# Designing a nanobody against a UspA domain-containing protein

The target is a UspA domain-containing protein from the unclassified Closterium peracerosum-strigosum-littorale complex.

Target sequence: MAEEAVVKKRKVMVALDGSDFSRQAFDFAVAKIFRPEKDLVVLFNVRAASGDAGAENPILEEYKKLAEEKGLEHVTIEEKGDPREAIISTVEKESVDLLVIGSHGKGMTKRLLLGSVSDYCAHHSSCPVLIHRPQPKKA

Starting nanobody, numbered sequentially along the chain: QVQLVESGGGLVQAEGSLRLSCLVSGDILRIFAMGWYRQAPGKQREFVARIFESGNTVYADSVRGRFTISKDNSKKTLYLQMGSLQPEDTAVYYCRLGTYLTYWGQGTQVTVSS

The predicted pose of the binder on its target:
């Protein structure tokens, strides 16, 4: 009885860059991956500009609202620098259990199989990585 | 050593009101969300209301407009104000604390008579 009162949660990190690819990855995870009340969702963004670390992050604010609407427990993490290195270091630092990332990043087309960030994460992540590829369009 | 102590349950007539409290004690680094759940006899435990660290709230459709979740961070207390109570609201109500661990309280009985 007492042991059932305390339950460890799985940390699921979603790397977000404002693109449709990362949104589709998030939406997929909402539908098929996240386990409400059992997961802590880590909403992660790497900002290219360095000046406003304490200022609002529009991407994270949007996804925070989406997560709340879906009843998901979450935290936001903003980092600076190279997304490839920032994602991997955050996975290690926060002890992330599953990394969810879109196959492509901002400004990319789906003709490529993988963008440089998702390819890097597949090779270097210390936890399992789910790479979401855009679904083929129906005719 | 985190403890959740619910109080405020009891017997109330239909259309009545109750206010549940959940006192949180112990050392906790960060609370991402707090919530109320309930379990009626013979049914699965169901979500009632959640309040996030931001203060934003979410309610089950069955209680929207009748129940209000709130918190007092200085008192480390979570509240559920229940109005317009109906017999179908009869259940054991549980407080839930969402950190990177999940903590559950022991529950408090709410009984709504017609």
């Amino acid at each position: 009885m007492a042991e059932e009162a305390v339950v460890k949660k799985r940390k699921v990190m979603v790397a977000l860059d404002g693109s449709d690819f990362s949104r589709q990855a998030f939406d997929f995870a909402v539908a098929k991956i996240f386990r409400p009340e059992k997961d802590l969702v880590v909403l992660f963004n790497v900002r290219a500009a360095s000046g406003d670390a304490g200022a609002e992050n529009p991407i994270l604010e949007e996804y925070k609202k989406l997560a709340e609407e879906k009843g998901l427990e979450h935290v936001t993490i903003e980092e600076k620098g190279d997304p490839r290195e920032a994602i991997i270091s955050t996975v290690e630092k926060e002890s992330v259990d599953l990394l969810v990332i879109g196959s492509h990043g901002k400004g990319m087309t789906k003709r490529l199989l993988l963008g440089s960030v998702s390819d890097y994460c597949a090779h270097h992540s210390s936890c399992p990585v789910l790479i979401h590829r855009p679904q083929p369009k129906k005719a | 050593q985190v403890q959740l102590v619910e109080s405020g349950g009891g017997l109330v007539q239909a259309e009545g009101s109750l206010r549940l409290s959940c006192l949180v004690s112990g050392d906790i680094l960060r609370i991402f969300a707090m919530g109320w759940y309930r379990q009626a006899p013979g049914k699965q435990r169901e979500f009632v209301a959640r309040i996030f660290e931001s203060g934003n709230t979410v309610y089950a459709d069955s209680v929207r407009g009748r129940f209000t979740i709130s918190k007092d961070n200085s008192k480390k207390t979570l509240y559920l104000q229940m109005g317009s109570l109906q017999p179908e609201d009869t259940a054991v109500y549980y407080c839930r604390l969402g950190t990177y661990l999940t903590y559950w309280g022991q529950g408090t009985q709410v009984t709504v008579s017609s």

Every structure and every effect on binding described here is a computer prediction, not a measurement.

1. F32I, in CDR1, brings a predicted gain in complex formation. The starting nanobody has no binding pose the prediction trusts, whereas this design settles with I32 against the target's L40, E73 and V75. A compact, branched side chain plausibly fits the hydrophobic strand residues L40 and V75 better than a bulky ring. This design becomes the parent sequence.

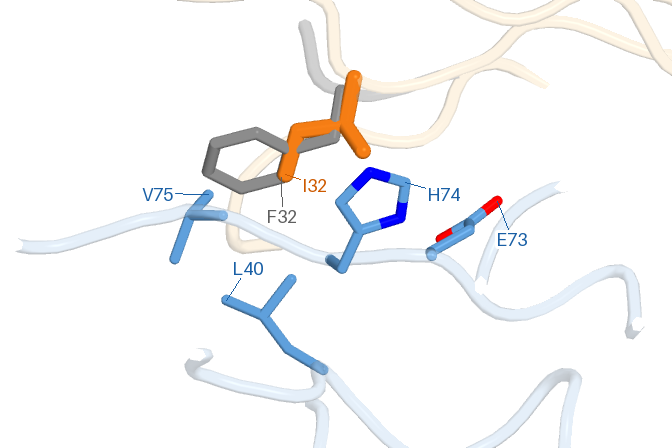
F32I beside the target's L40, E73, H74 and V75, with the old side chain in gray, the new one in orange and target residues in blue. These views use one predicted model apiece and draw its polar contacts as dashes; the text counts only contacts that most of the models share.

2. The thing to know about T102R, in CDR3, is that it greatly weakens the predicted interaction. T102 forms a backbone-to-backbone hydrogen bond with the target's V7, but with arginine no reliable pose remains. Target residues K8 to K11 are all positively charged, so another positive charge nearby may be repelled. The parent keeps T102.

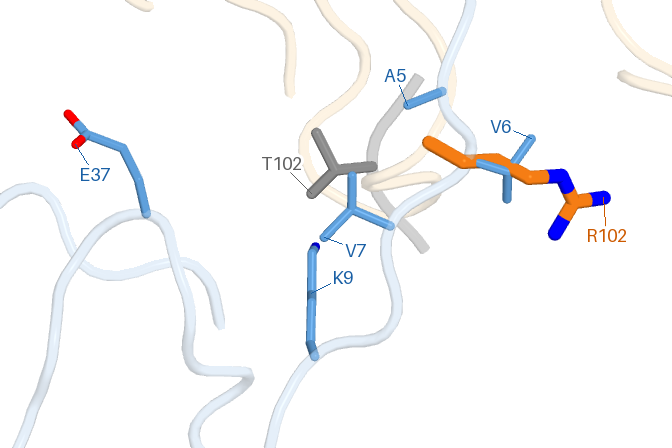
T102R laid onto the parent's pose, near the target's V6, V7, K9 and E37.

3. With R30T in CDR1, the binder appears to match the parent in predicted binding. R30 rests against the target's V75, while threonine makes no lasting contact. That touch seems to be worth little, and the substitution is not carried forward.

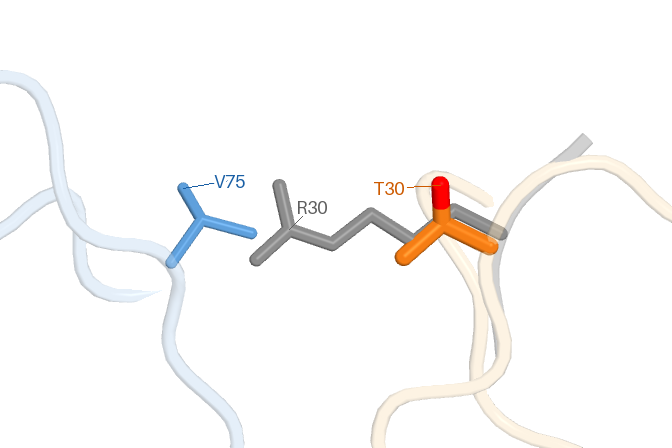
R30T and the target's V75.

4. The G98R variant, altered in CDR3, shows sharply reduced binding in the model and has no dependable pose. G98 only grazes the target's K9 and E73. Glycine takes up very little room and allows unusual backbone angles, and the loop may need either property here. G98 stays.

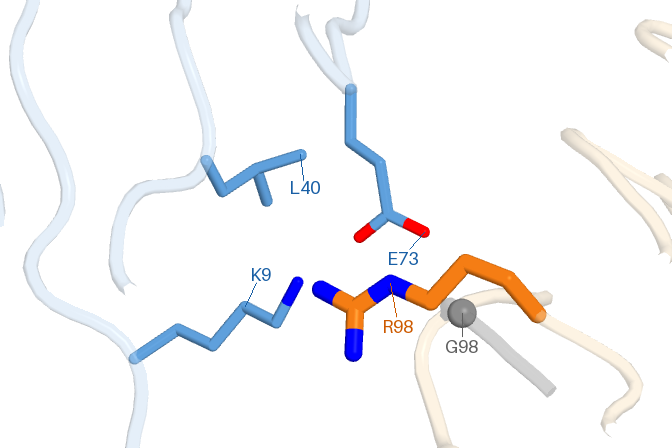
G98R with the target's K9, L40 and E73.

5. T102I yields a computed gain in binding. Isoleucine keeps the backbone hydrogen bond to the target's V7 and adds packing against V7 and K9. Like threonine, it is branched close to the backbone and suits an extended chain, but its nonpolar surface is probably a better partner for valine and the hydrocarbon stem of lysine. Elsewhere, the binder's R50 gains a salt bridge to the target's E73, and the binder's R96 no longer sits close to the like-charged target K9. T102I joins the parent.

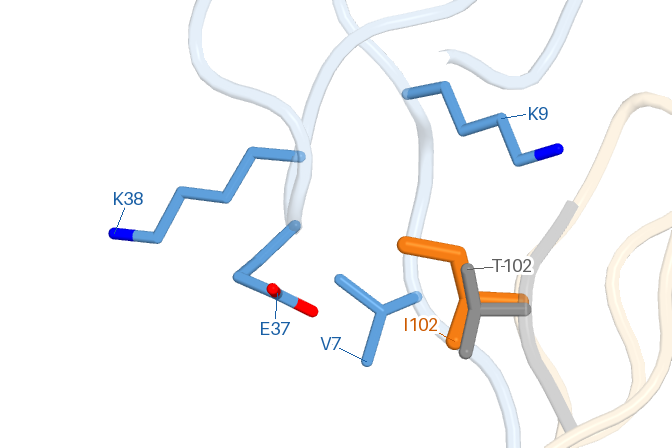
T102I among the target's V7, K9, E37 and K38.

6. R96H, at the base of CDR3, severely weakens the predicted interaction. R96 forms a hydrogen bond to the backbone of the target's E37 and a salt bridge with its E73. Histidine is shorter and mostly uncharged at neutral pH, so it probably cannot do both jobs, and the design loses its defined pose. R96 is retained.

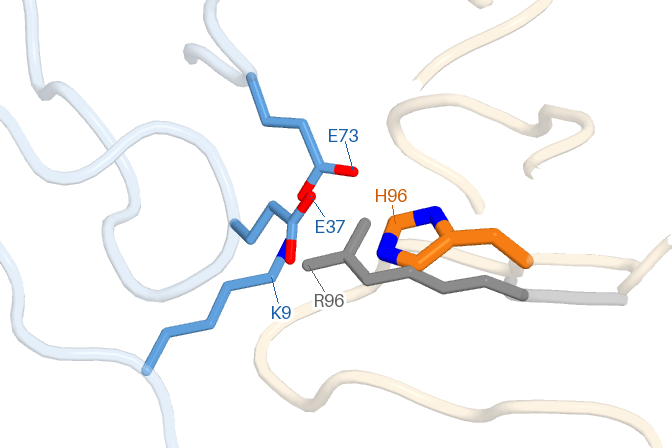
R96H with the target's K9, E37 and E73.

7. With I28F in CDR1, the binder is expected to bind about as well as the parent. Neither side chain makes steady contact with the target. The binder's I32 regains a contact with the target's L40 that is missing in the current parent, but without a clear benefit. The parent is unchanged.

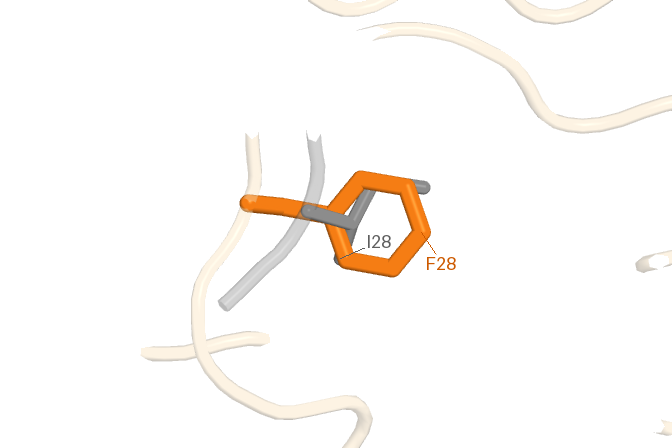
I28F, with no target residue close enough to be drawn.

8. The Y103K variant, changed at the end of CDR3, shows much poorer predicted binding. Y103 lies against the target's V6, and with lysine the model finds no convincing pose. A flexible, charged chain is likely a poor replacement for a broad ring covering a valine. The parent keeps Y103.

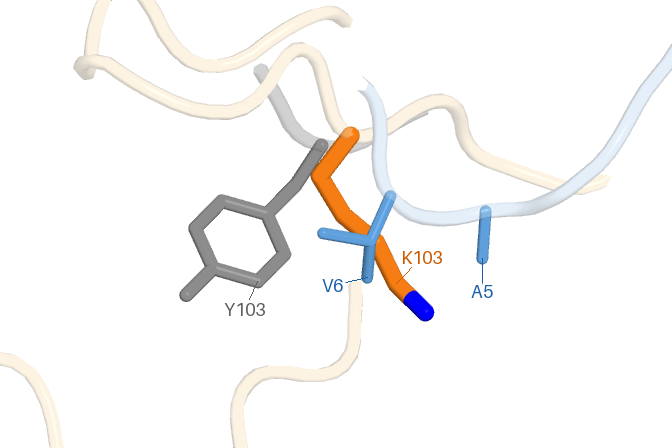
Y103K laid onto the parent's pose, beside the target's A5 and V6.

9. I32L/L101G, spanning CDR1 and CDR3, leads to a large predicted loss in complex formation. In the parent, I32 touches the target's E73 and V75, and L101 touches its V6. The double variant has no trustworthy pose. Leucine shifts the branch point at position 32, and glycine removes the side chain at 101 and loosens the backbone. Either or both could be responsible, and neither is kept.

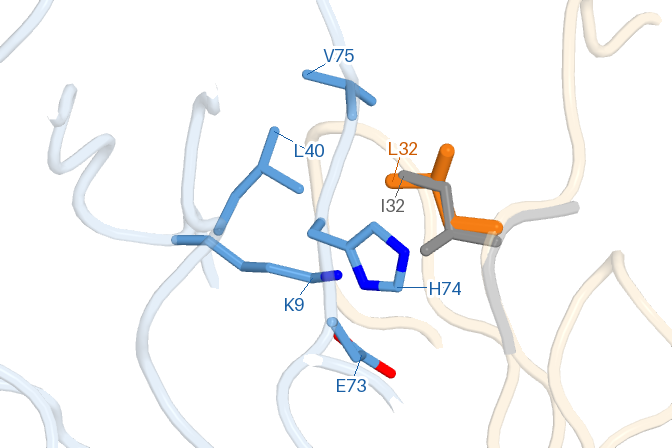
The I32L substitution of this pair, with the target's K9, L40, E73, H74 and V75.

10. Y100F, in CDR3, leaves the predicted interaction essentially alone. Both rings sit against the target's L40 and V75, which suggests that the ring does the work and the hydroxyl is dispensable. A salt bridge from the binder's framework R45 to the target's E3 disappears at no evident cost. Y100 stays.

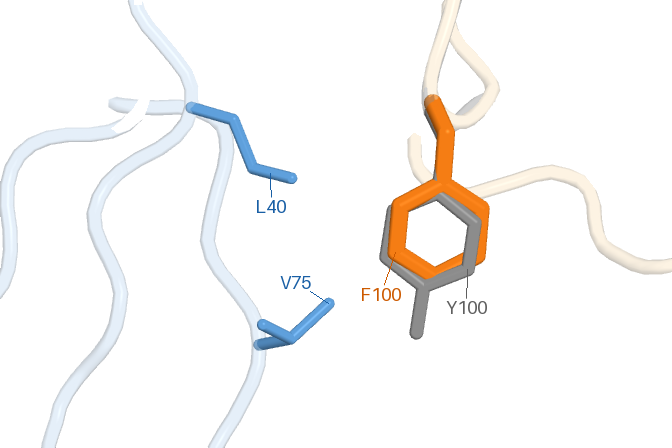
Y100F beside the target's L40 and V75.

11. With G98Y in place, the binder falls far short of the parent in predicted binding. Glycine's light touch on the target's K9 and E73 again gives way to a design with no reliable pose. Since a charged side chain and an aromatic one both fare badly, crowding or backbone strain is a likelier cause than charge alone. G98 is kept.

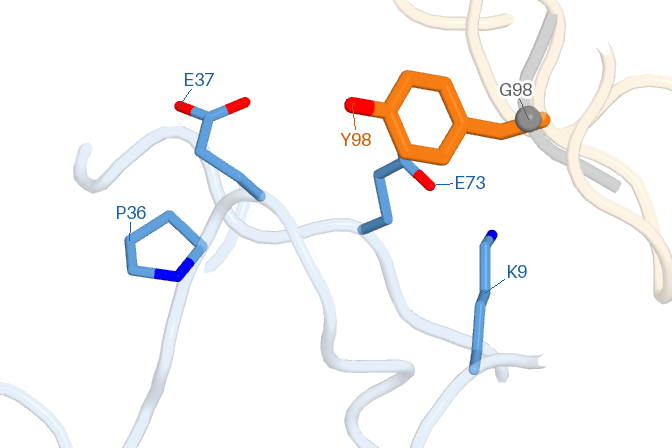
G98Y laid onto the parent's pose, near the target's K9, P36, E37 and E73.

12. The R30Y variant shows practically unchanged binding in the model. R30 only brushes the target's V75 in this parent, and tyrosine finds no stable contact. The link between the binder's R45 and the target's E3 drops out here too. With arginine, threonine and tyrosine all comparable, position 30 looks peripheral, and the parent keeps R30.

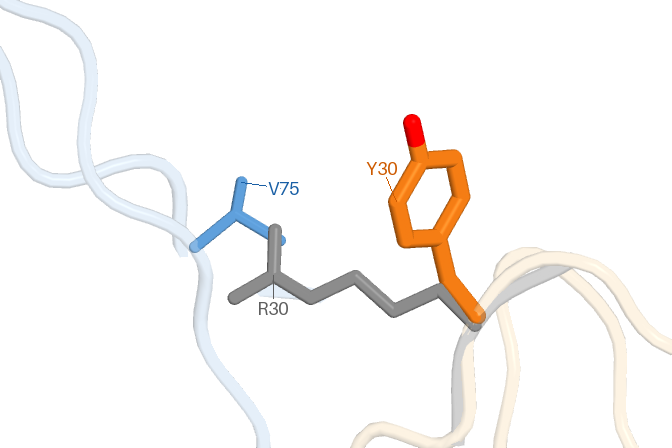
R30Y and the target's V75.

13. I28F/V58Y, in CDR1 and CDR2, produces a predicted gain in binding. F28 still makes no steady contact. V58 scarcely reaches the target's E68 and G71, whereas Y58 lies across E69, K70 and G71, where a helix ends. Because I28F alone makes no clear difference to the same parent, the larger surface of Y58 is the likely source of the gain.

Other contacts shift as well. The binder's I32 picks up the target's L40, while the binder loses its R45 salt bridge to E3, its F52 packing on E73 and its W104 backbone hydrogen bond to A5. Both substitutions enter the parent.

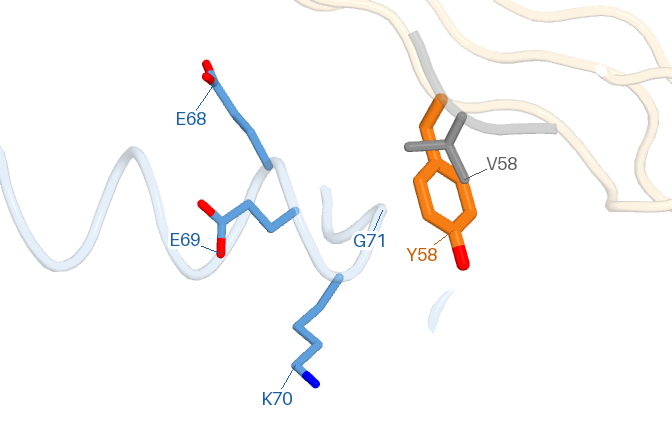
The V58Y substitution of this pair, with the target's E68, E69, K70 and G71.

14. Y103V weakens the predicted interaction a great deal. A pose survives, but valine gives up tyrosine's contact with the target's V6 and only skims E4. The binder also loses the packing of I32 on L40 and the hydrogen bonds from R96 to E37 and from T99 to K9. Its R96 ends up near the target's positive K9, and new packing of its Y100 on the target's K11 does not compensate. Taken with Y103K, this suggests that the ring helps seat the whole loop and that a small hydrophobic group is not enough. Y103 remains.

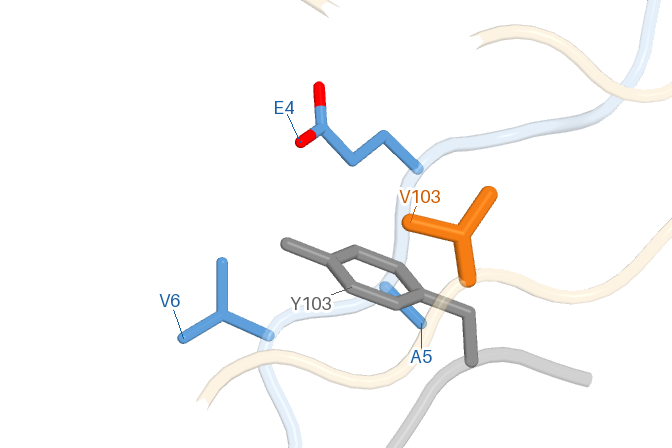
Y103V near the target's E4, A5 and V6.

15. With Y58K in place, the binder is predicted to underperform the parent. Lysine forms a hydrogen bond to the backbone of the target's E69, and the binder's W104 recovers its backbone bond to the target's A5, but the ring's packing across E69, K70 and G71 is gone. Despite the nearby glutamates, this patch seems to reward broad coverage more than positive charge. Y58 is retained.

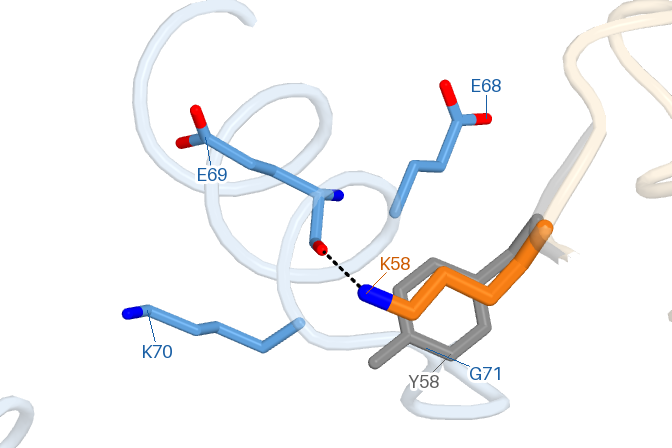
Y58K with the target's E68, E69, K70 and G71.

16. The L101Y variant, altered in CDR3, shows improved predicted binding. Leucine contacts the target's V6 and K8, and tyrosine extends this to V7. Next door, the binder's Y100 gains a backbone-to-backbone hydrogen bond with the target's K9 and packs against its K11. The larger, flatter side chain may hold CDR3 more closely alongside the target's N-terminal segment. L101Y is carried forward.

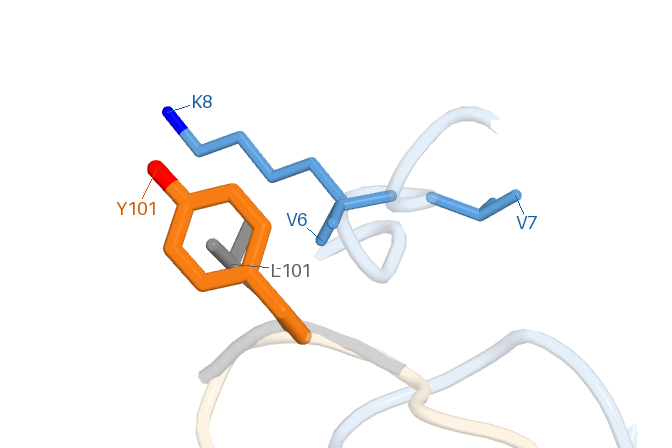
L101Y along the target's V6, V7 and K8.

17. N56S, in CDR2, makes no real difference to predicted complex formation. Asparagine and serine both touch the target's E68 and form a hydrogen bond with it, so either small donor appears sufficient for this glutamate. The parent keeps N56.

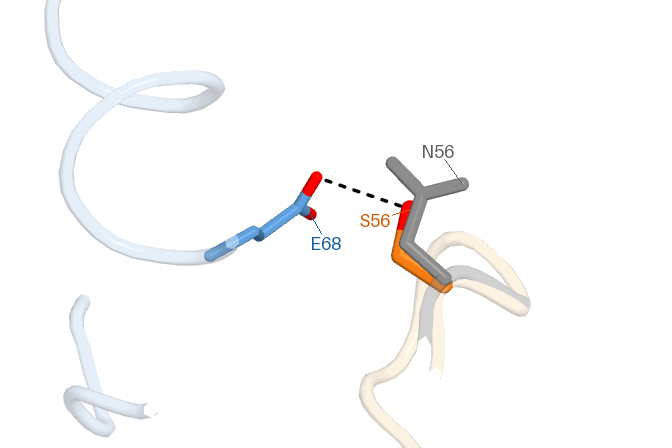
N56S beside the target's E68.

18. A33S, in CDR1, leaves the computed interaction about where it is. Serine keeps alanine's contact with the target's E73 and adds a hydrogen bond to it. However, the binder's R50 loses its salt bridge to E73, and its R96 comes close to the like-charged target K9. The new bond may simply be a trade for an existing interaction, and A33 stays.

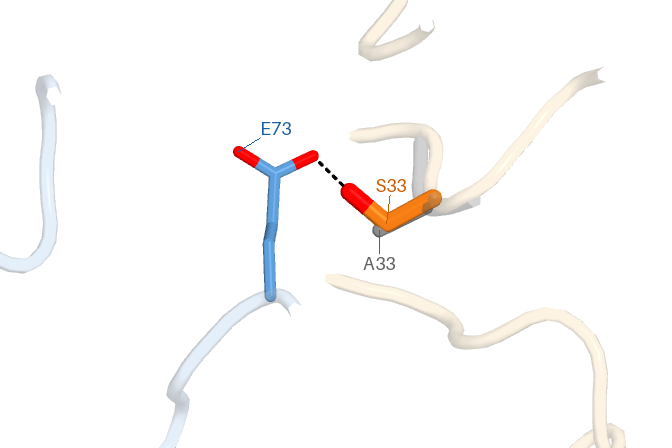
A33S beside the target's E73.

The best design overall is design 16, which carries I28F/F32I/V58Y/L101Y/T102I. It is predicted to bind far better than the starting nanobody, with a confidently modelled interface.

Final sequence: QVQLVESGGGLVQAEGSLRLSCLVSGDFLRIIAMGWYRQAPGKQREFVARIFESGNTYYADSVRGRFTISKDNSKKTLYLQMGSLQPEDTAVYYCRLGTYYIYWGQGTQVTVSS

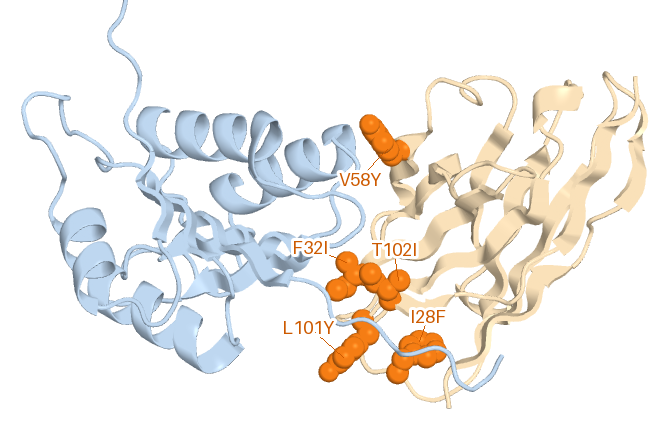
The final complex, with the target in pale blue, the binder in pale orange and the side chains that differ from the start as orange spheres.

So what does this target want from a binder? Above all, the predictions favor a CDR3 that runs alongside the target's V6 to K9. Binder residues T99, Y100 and I102 make backbone hydrogen bonds there, and large nonpolar surfaces cover the neighboring side chains: tyrosine at 101, isoleucine at 102 and tyrosine at 103. For the hydrophobic patch around the target's L40 and V75, they favor isoleucine at binder position 32 and an aromatic ring at 100, with or without a hydroxyl.

Positive charge is favored where it meets the target's E37 and E73. The binder's R96 bonds to the backbone of E37 and pairs with E73, and its R50 forms salt bridges with both. The binder's Y37 also bonds to E37, though neither R50 nor Y37 is varied here. Around the target's E68 to H74, the model favors tyrosine at binder position 58, supported by packing from F52 and by small hydrogen-bond donors at 54 and 56 facing E68.

The predictions argue against bulky replacements for the binder's G98, histidine in place of R96, positive side chains at 58, 102 or 103, and shrinking Y103 to valine. Binder positions 28 and 30 tolerate the substitutions tried but offer no clear gain, and an extra hydrogen bond from position 33 to the target's already well-partnered E73 brings no predicted advantage.